# Editing an antibody Fv against a pyridoxamine 5'-phosphate oxidase putative domain-containing protein

The target was a pyridoxamine 5'-phosphate oxidase putative domain-containing protein from Actinomycetota.

Target sequence: MAQVIEENGELVIRLSLREKIFALHGNPRAKAVDLIATTESENPWSKEVLRGVRAPGTGIPYLVLLGTMRFKSGKDFTAIYKRGPVRIYEFKAGEFKRWVVSI

Starting Fv, numbered sequentially along each chain: VH: EVQLVESGGGLVQPGGSLRLSCAASGFTSSTYFSNWVRQAPGKGLEWVGQIEPSNFDATTHYAESVKGRFTISRDDSKNSLYLQMNSLKTEDTAVYYCARIDFKGGIFFLYWGQGTTVTVSS VL: DIVMTQTPLSLSVTPGQPASISCKSSQSLLFLGLINVLNWVLQKPGQSPQRLIYEASNRDSGVPDRFSGSGSGTDFTLKISRVEAEDVGVYYCMQDLDTITFGQGTKLEIK

Modelled complex:
Amino acid sequence: MAQVIEENGELVIRLSLREKIFALHGNPRAKAVDLIATTESENPWSKEVLRGVRAPGTGIPYLVLLGTMRFKSGKDFTAIYKRGPVRIYEFKAGEFKRWVVSI
Amino acid sequence: EVQLVESGGGLVQPGGSLRLSCAASGFTSSTYFSNWVRQAPGKGLEWVGQIEPSNFDATTHYAESVKGRFTISRDDSKNSLYLQMNSLKTEDTAVYYCARIDFKGGIFFLYWGQGTTVTVSS
Amino acid sequence: DIVMTQTPLSLSVTPGQPASISCKSSQSLLFLGLINVLNWVLQKPGQSPQRLIYEASNRDSGVPDRFSGSGSGTDFTLKISRVEAEDVGVYYCMQDLDTITFGQGTKLEIK
């Protein structure tokens, strides 16, 4: 299961080989100083959490959403493996506007 | 027909260096993980390290026994994988295989080369 | 690291008899609650390794149906229903969920 770690001033989502393939992405990275908010949600399969369309990655509703969610103003990285809670990381800069990661 | 061919093995003294190559041919997948696996005489298979696809920034991973001494690199324009081995020890004596994990058609495929022999001896 | 433990380490079998090899992992190999990322690999004498089974129970192309894999999570089994002379070699369980690790190997010999 994906894990968020901090190393050398960066936040990193550590993905396994299989997770990278199914996400079609390597480990997402962001500068720790660019993190502006961390929130949690018990219902990640909702319009309040998920935005945009999956491109690329793997998705099975209510089971897994692993990869990039694209919308008009940017993209989010998601690593959601169940109906349970997620942590949402919001960034002021970098590749992704947010990370949405199961906890 | 897909093929992996290792080369560059030989006899080297402790403390020396060798560079192994693995040439790939016949592959059509662009997303693959490349590995070095070794087998000491009379022993089992031991994973040495891995390099990720270039579109995943070609990140490398190593077994603890070789960290800091071995370096994996790739040259996609030559369909080649390399293992630079420095500060060699007698326990590095083994047959070295390249092993490739391809993902295509929803299936993970595992391919092996024929191996190249490294002997570290005074 | 995910540690893979095989038993037995050596097996001597009369031709035509069944064989069974056990593999235990130090961590669950069940990816996404759906896929057991466990492989069985055979190295015949003087040859490179070759995969027999992937995802715990799927035979690779060209592998005879006398080979079967089973198990889930941390406990896995390879069975050969009728051992033939060509089956001699060393059998390894192998995970590729997170990097690669191998079991110690099980040497299969014919009595």

All structures here were computed, so every effect on binding is a prediction rather than a measurement.

## VL p.Asp96Met

The first design put methionine in place of VL Asp96, a CDR-L3 residue that formed a salt bridge with target Arg18. Predicted binding was sharply reduced, and the starting Fv remained the incumbent. The edited Fv could not be placed reliably on the target, leaving no new contacts to interpret. Methionine is uncharged, so losing the charge pair was the likely cause.

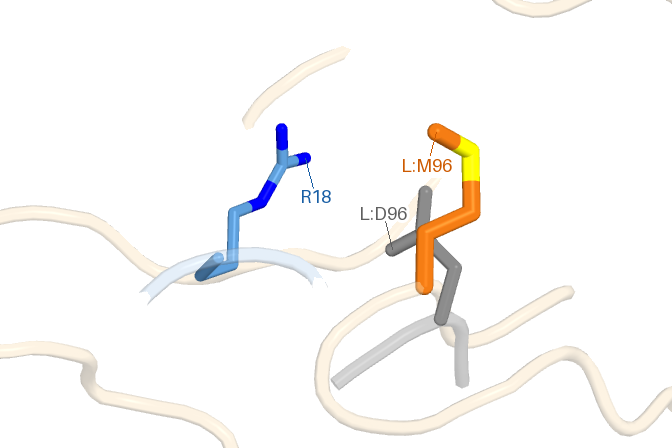
VL p.Asp96Met beside target Arg18, with the old side chain in gray, the new one in orange and the target in blue. The close-ups each come from a single predicted structure, whose polar contacts are dashed; the text goes by what most predictions agree on, which may be fewer bonds.

## VL p.Val37Ala

VL Val37 in CDR-L1, which rested against target Arg18, was trimmed to alanine. Predicted binding improved greatly, and this design became the incumbent. Alanine still touched Arg18, and the backbones of VL Asp96 and Leu97 gained hydrogen bonds to that arginine, although VL Leu32 lost contact with target Phe22. The smaller side chain may have let Arg18 settle closer to CDR-L3.

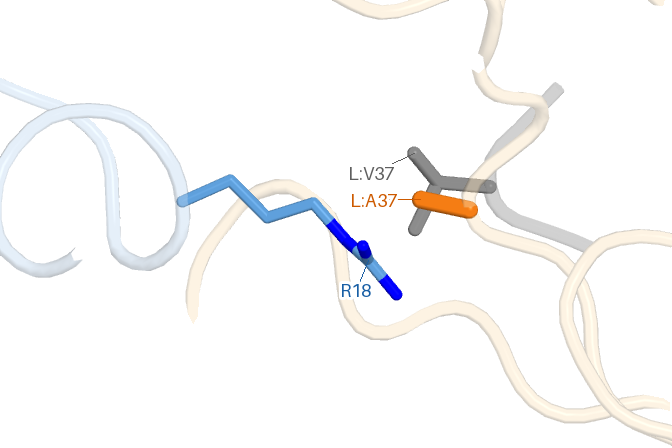
VL p.Val37Ala next to target Arg18.

## VH p.Gln50Arg and VL p.Phe31Tyr

VH Gln50, which grazed target Leu17, became arginine, while VL Phe31, which lay against target Arg18, Glu19 and Phe22, became tyrosine. The pair reduced predicted binding and was dropped. The new arginine packed against Leu17 but brought positive charge near target Lys20, and the tyrosine lost the Glu19 contact. CDR-L3 also gave up some of its hold on Arg18. Either edit could have been responsible.

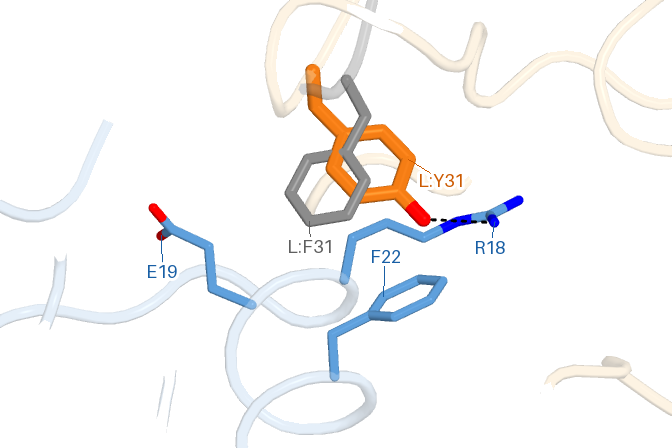
VL p.Phe31Tyr with target Arg18, Glu19 and Phe22.

## VH p.Phe109Gly

This design swapped VH Phe109, a CDR-H3 residue with no lasting target contact, for glycine. Predicted binding was essentially unchanged, so the incumbent stayed. Glycine made no stable contact either, and the loop apparently did not need the ring to present its other residues.

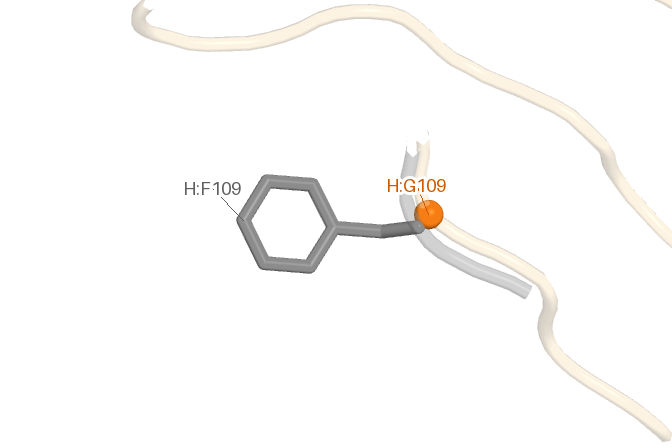
VH p.Phe109Gly, with no target residue near enough to show.

## VL p.Ile35Glu

In CDR-L1, VL Ile35 touched target Phe22 and was changed to glutamate. With predicted binding about the same, the edit was not kept. Glutamate formed a salt bridge with target Arg18, while VH Phe103 picked up contact with Phe22. The new interactions may simply have offset the loss of the isoleucine's hydrophobic packing.

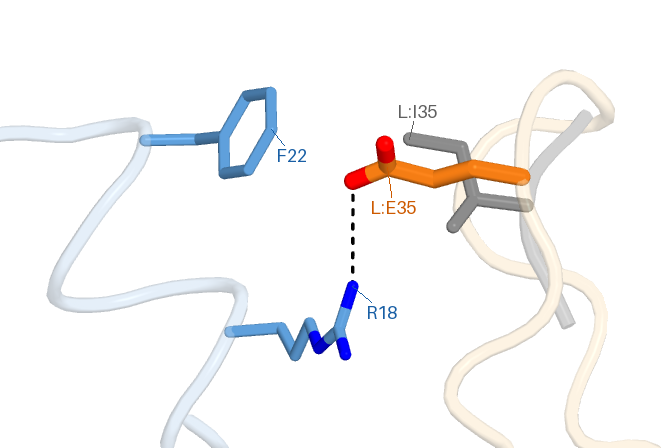
VL p.Ile35Glu with target Arg18 and Phe22.

## VH p.Phe33Tyr and VL p.Asp98Asn

Tyrosine replaced VH Phe33, which contacted target Leu17, Lys20 and Ile21. Asparagine replaced VL Asp98, which formed a salt bridge with target Arg14, touched Ser16 and hydrogen-bonded to the Leu17 backbone. Predicted binding was reduced, and neither edit was carried forward.

The tyrosine kept Leu17 and Ile21, but the asparagine had no persistent partner. The salt bridge from VL Glu55 to target Arg18 disappeared, as did backbone hydrogen bonds from VL Leu97. Neutralizing the aspartate may have loosened CDR-L3, though the tyrosine's effect could not be separated.

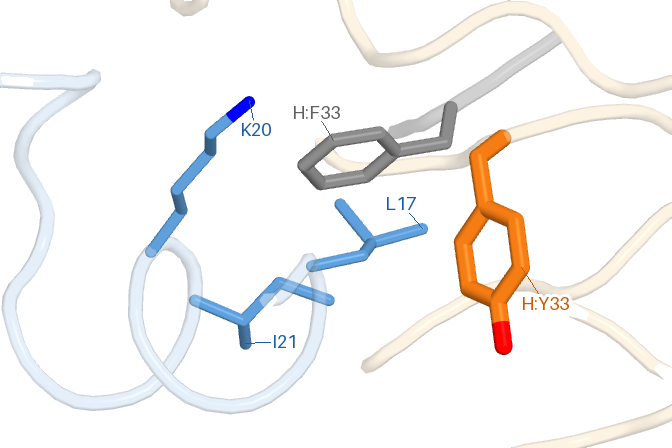
VH p.Phe33Tyr among target Leu17, Lys20 and Ile21.

## VL p.Asp98Ser

Here VL Asp98, the partner of target Arg14, Ser16 and Leu17, was changed on its own to serine. This reduced predicted binding, and the incumbent held. Serine made only a backbone-to-backbone hydrogen bond with Leu17, and VL Asp96 lost its backbone bond to target Arg18. Neither serine nor asparagine can form a salt bridge, which suggested that negative charge mattered here.

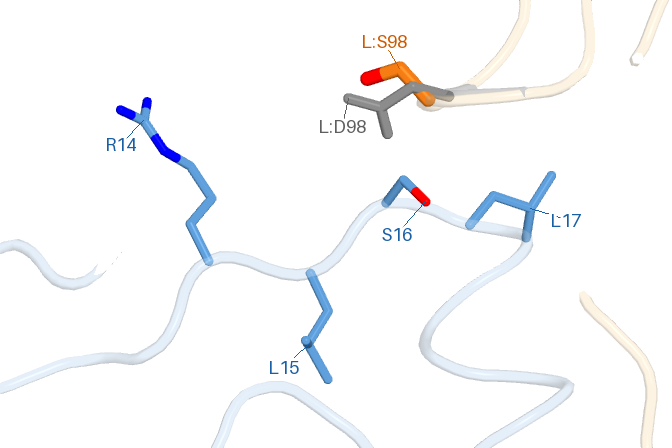
VL p.Asp98Ser alongside target Arg14, Leu15, Ser16 and Leu17.

## VH p.Phe56Leu and VL p.Leu32Pro

VH Phe56 in CDR-H2 covered target Lys20 and the loop residues Leu24, His25 and Gly26, while VL Leu32 met the target strand residues Val64 and Tyr81. They became leucine and proline, respectively. Predicted binding was greatly reduced, and both edits were discarded.

The new leucine reached the same residues as the ring had, whereas proline traded Val64 for target Met1. VL Asp96 again lost its backbone bond to target Arg18. Proline may have distorted CDR-L1, or leucine may have filled its site less fully.

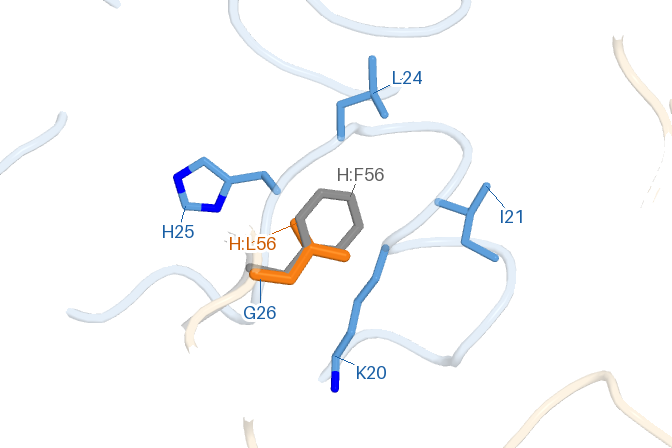
VH p.Phe56Leu with target Lys20, Ile21, Leu24, His25 and Gly26.

## VL p.Thr99Arg

VL Thr99, which only brushed target Leu17, was changed to arginine. Predicted binding was effectively unchanged, and threonine stayed. The arginine sat near the like charge of target Arg14 at no evident cost, perhaps because flexible side chains at the edge of an interface can be screened by water.

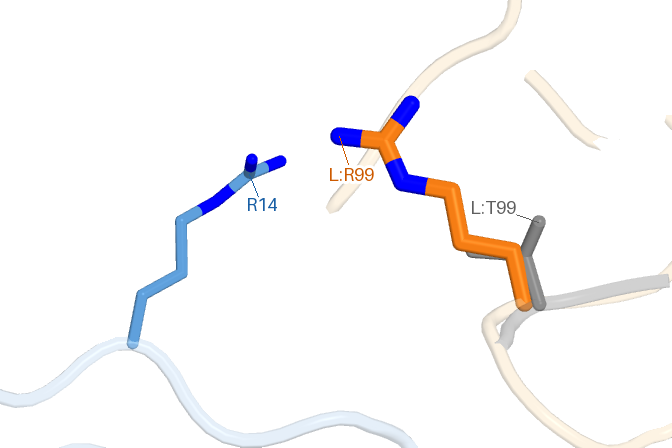
VL p.Thr99Arg near target Arg14.

## VH p.Gly106Tyr

In CDR-H3, VH Gly106 had no consistent contact with the target and was replaced by tyrosine. Predicted binding improved, making this the new incumbent. The tyrosine packed against target Phe22 and Thr58 and hydrogen-bonded to Thr58. Nearby, VH Phe103 gained target Leu24 and VL Leu32 regained Phe22, while VH Phe108 let go of Phe22. The gain probably came from reaching surface that glycine could not.

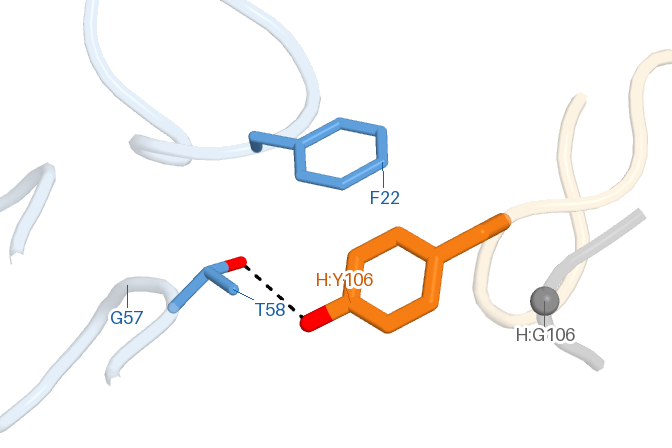
VH p.Gly106Tyr with target Phe22, Gly57 and Thr58.

## VH p.Thr31Asn

Asparagine was tried at VH Thr31, a CDR-H1 position without a regular target partner. The edit left predicted binding about the same and was not retained. Asparagine did not engage the target either, as might be expected of a modest polar swap outside the contact area.

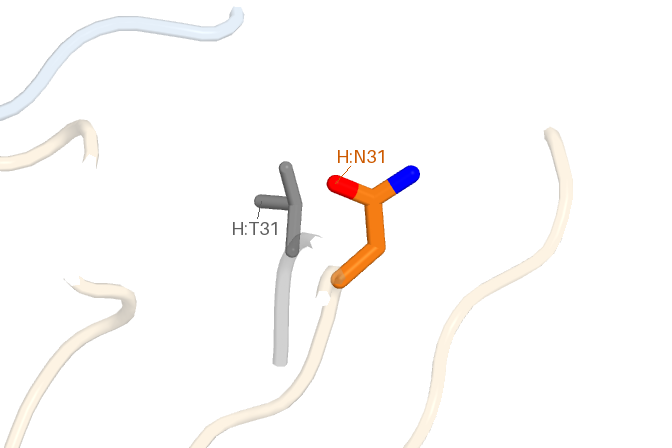
VH p.Thr31Asn, with no target residue within drawing range.

## VH p.Phe56Ile

This design changed only VH Phe56, the ring against target Lys20, Leu24, His25 and Gly26, to isoleucine. Predicted binding was strongly reduced, so phenylalanine stayed. Isoleucine touched target Lys20, Ile21 and His25 but missed Leu24 and Gly26. Other contacts shifted, and VH Tyr106 lost its hydrogen bond to target Thr58. Hydrophobicity alone seemed insufficient at a site that suited a broad, flat ring.

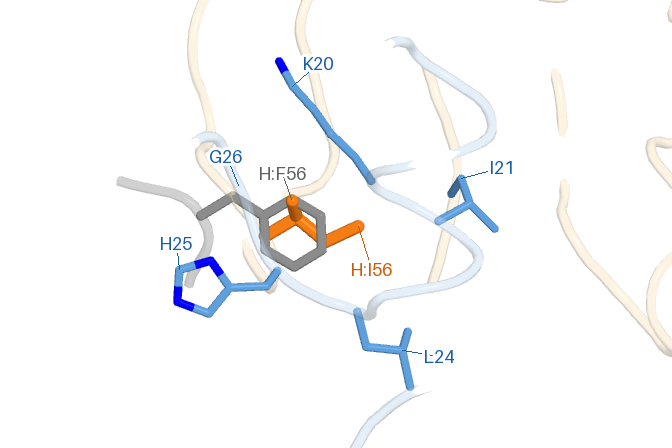
VH p.Phe56Ile with target Lys20, Ile21, Leu24, His25 and Gly26.

## VH p.Phe56Tyr and VH p.Phe108Arg

VH Phe56, on that same patch, became tyrosine, and VH Phe108, which leaned on target Arg18 and Ile21, became arginine. Together they reduced predicted binding severely, and the incumbent stood. Tyrosine kept the ring's contacts and added hydrogen bonds to the backbone of target Lys20 and His25. Arginine also kept its predecessor's contacts but placed positive charge beside Arg18. Repulsion was a plausible cause, although tyrosine was never tested alone.

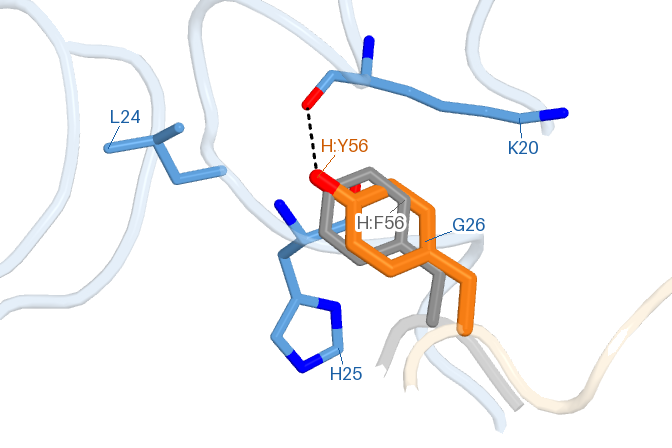
VH p.Phe56Tyr with target Lys20, Leu24, His25 and Gly26.

## VH p.Glu52Trp

VH Glu52 in CDR-H2 lay along target Lys20 and formed a salt bridge with it. Replacing it with tryptophan greatly reduced predicted binding, and the edit was dropped. Tryptophan contacted target Leu17 and Lys20 but offered no counter-charge. The bonds from VH Tyr106 to target Thr58 and from VL Glu55 to target Arg18 also vanished, so added bulk may have compounded the loss of charge.

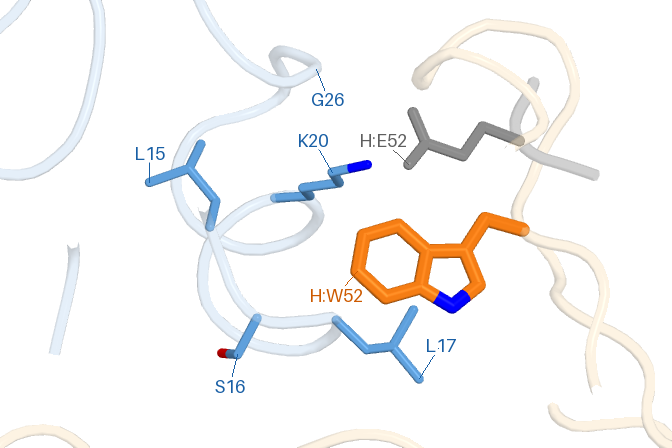
VH p.Glu52Trp with target Leu15, Ser16, Leu17, Lys20 and Gly26.

## VL p.Leu34Trp

VL Leu34 in CDR-L1, in marginal contact with target Leu63, was enlarged to tryptophan. Predicted binding was essentially unchanged, leaving the incumbent in place. The ring found target Ile60, but this contact apparently added little, a reminder that touching new surface need not strengthen an interface.

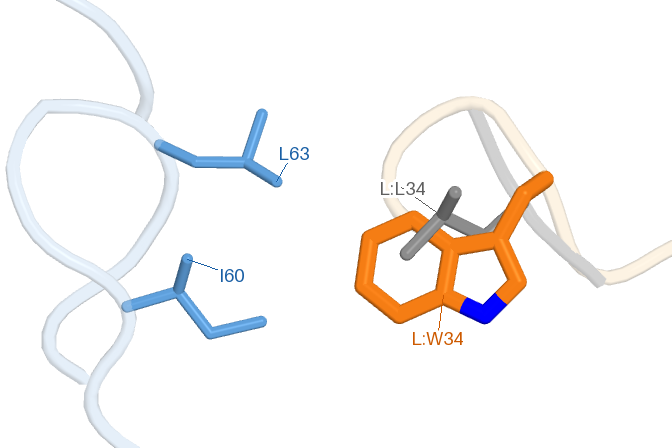
VL p.Leu34Trp near target Ile60 and Leu63.

## VL p.Glu55Asp

VL Glu55, the CDR-L2 salt-bridge partner of target Arg18, was shortened to aspartate. Predicted binding held level, and glutamate was kept. Aspartate preserved the salt bridge, suggesting that either acid could reach the arginine from this position.

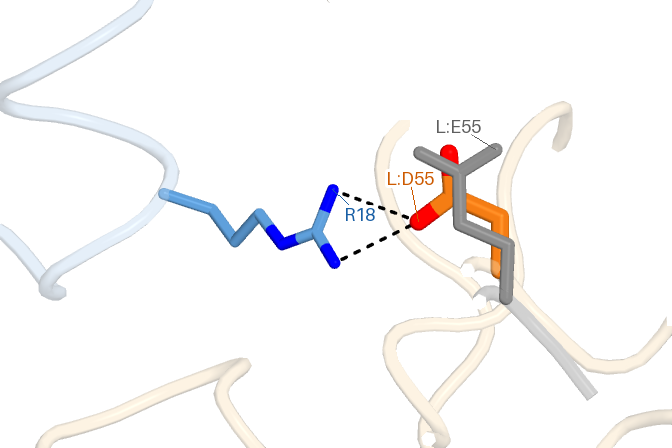
VL p.Glu55Asp beside target Arg18.

## VH p.Phe108Leu and VL p.Thr99Asp

Leucine replaced VH Phe108, which packed against target Arg18 and Ile21, and aspartate replaced VL Thr99, which skimmed target Leu17. Predicted binding was improved, and both edits joined the incumbent. Each new residue touched the same partners as before, while VL Ala37 lost contact with Arg18, so the contacts did not explain the gain. A better leucine fit or extra negative charge near a basic surface could have helped, but neither edit was isolated.

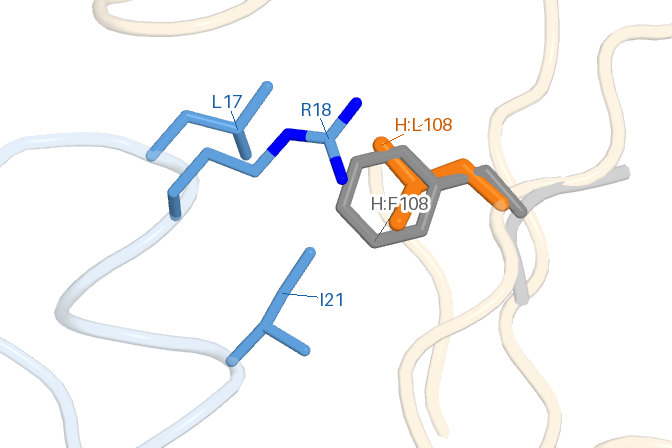
VH p.Phe108Leu with target Leu17, Arg18 and Ile21.

## VH p.Phe56Asp and VH p.Leu108Gln

This design put aspartate at VH Phe56, which spanned target Lys20, Leu24, His25 and Gly26, and glutamine at VH Leu108, which contacted target Arg18 and Ile21. Predicted binding was sharply reduced, and the pair was rejected.

Aspartate had no stable contact, and glutamine scarcely reached Arg18 and Ile21. VH Glu52 now met target Gly26 and Asn27, while VH Tyr106 lost target Phe22 and its bond to Thr58. Making both hydrophobic positions polar probably shifted the Fv on the target.

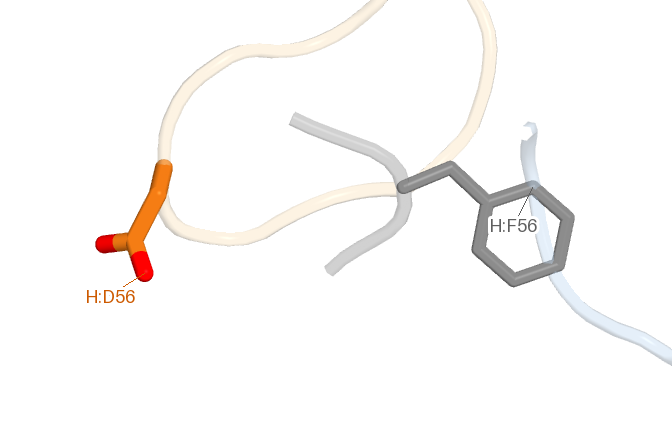
VH p.Phe56Asp, with the old binder laid onto the new pose and no target residue close enough to show.

## The resulting Fv

The best design overall carried VH p.Gly106Tyr, VH p.Phe108Leu, VL p.Val37Ala and VL p.Thr99Asp. Its predicted binding was greatly improved over the start, and its interface was modeled with confidence.

Final Fv: VH: EVQLVESGGGLVQPGGSLRLSCAASGFTSSTYFSNWVRQAPGKGLEWVGQIEPSNFDATTHYAESVKGRFTISRDDSKNSLYLQMNSLKTEDTAVYYCARIDFKGYILFLYWGQGTTVTVSS VL: DIVMTQTPLSLSVTPGQPASISCKSSQSLLFLGLINALNWVLQKPGQSPQRLIYEASNRDSGVPDRFSGSGSGTDFTLKISRVEAEDVGVYYCMQDLDDITFGQGTKLEIK

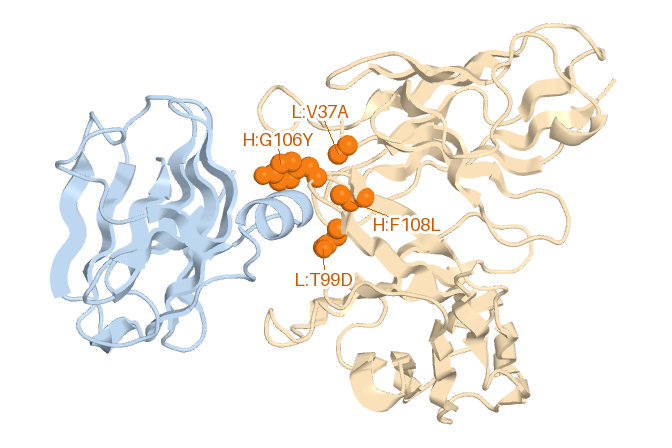
The whole final complex, with the target in pale blue, the Fv in pale orange and the side chains that differ from the start as orange spheres.

## What this target wants from a binder

The predictions favored a binder that surrounded the target helix from Leu17 to Phe22 and met the basic residues in and near it with acids. VL Asp96 and either acid at VL position 55 paired with target Arg18, VH Glu52 with target Lys20, and VL Asp98 with target Arg14. A small residue at VL position 37 appeared to help the CDR-L3 backbone bond to the helix.

They also favored hydrophobic cover: VH Phe56 over the target loop from Leu24 to Gly26, VH Phe33, Phe103 and Leu108 around target Ile21, and VL Phe31 and Leu32 against target Phe22. VH Tyr106 extended that cover to target Thr58 and added a hydrogen bond.

The predictions argued against removing the acids at VH 52, VL 96 or VL 98, and against replacing VH Phe56. Less certainly, because the evidence came from paired edits, they disfavored arginine at VH 50, arginine or glutamine at VH 108, and proline at VL 32. VH positions 31 and 109 and VL positions 34, 35 and 99 tolerated the edits tried.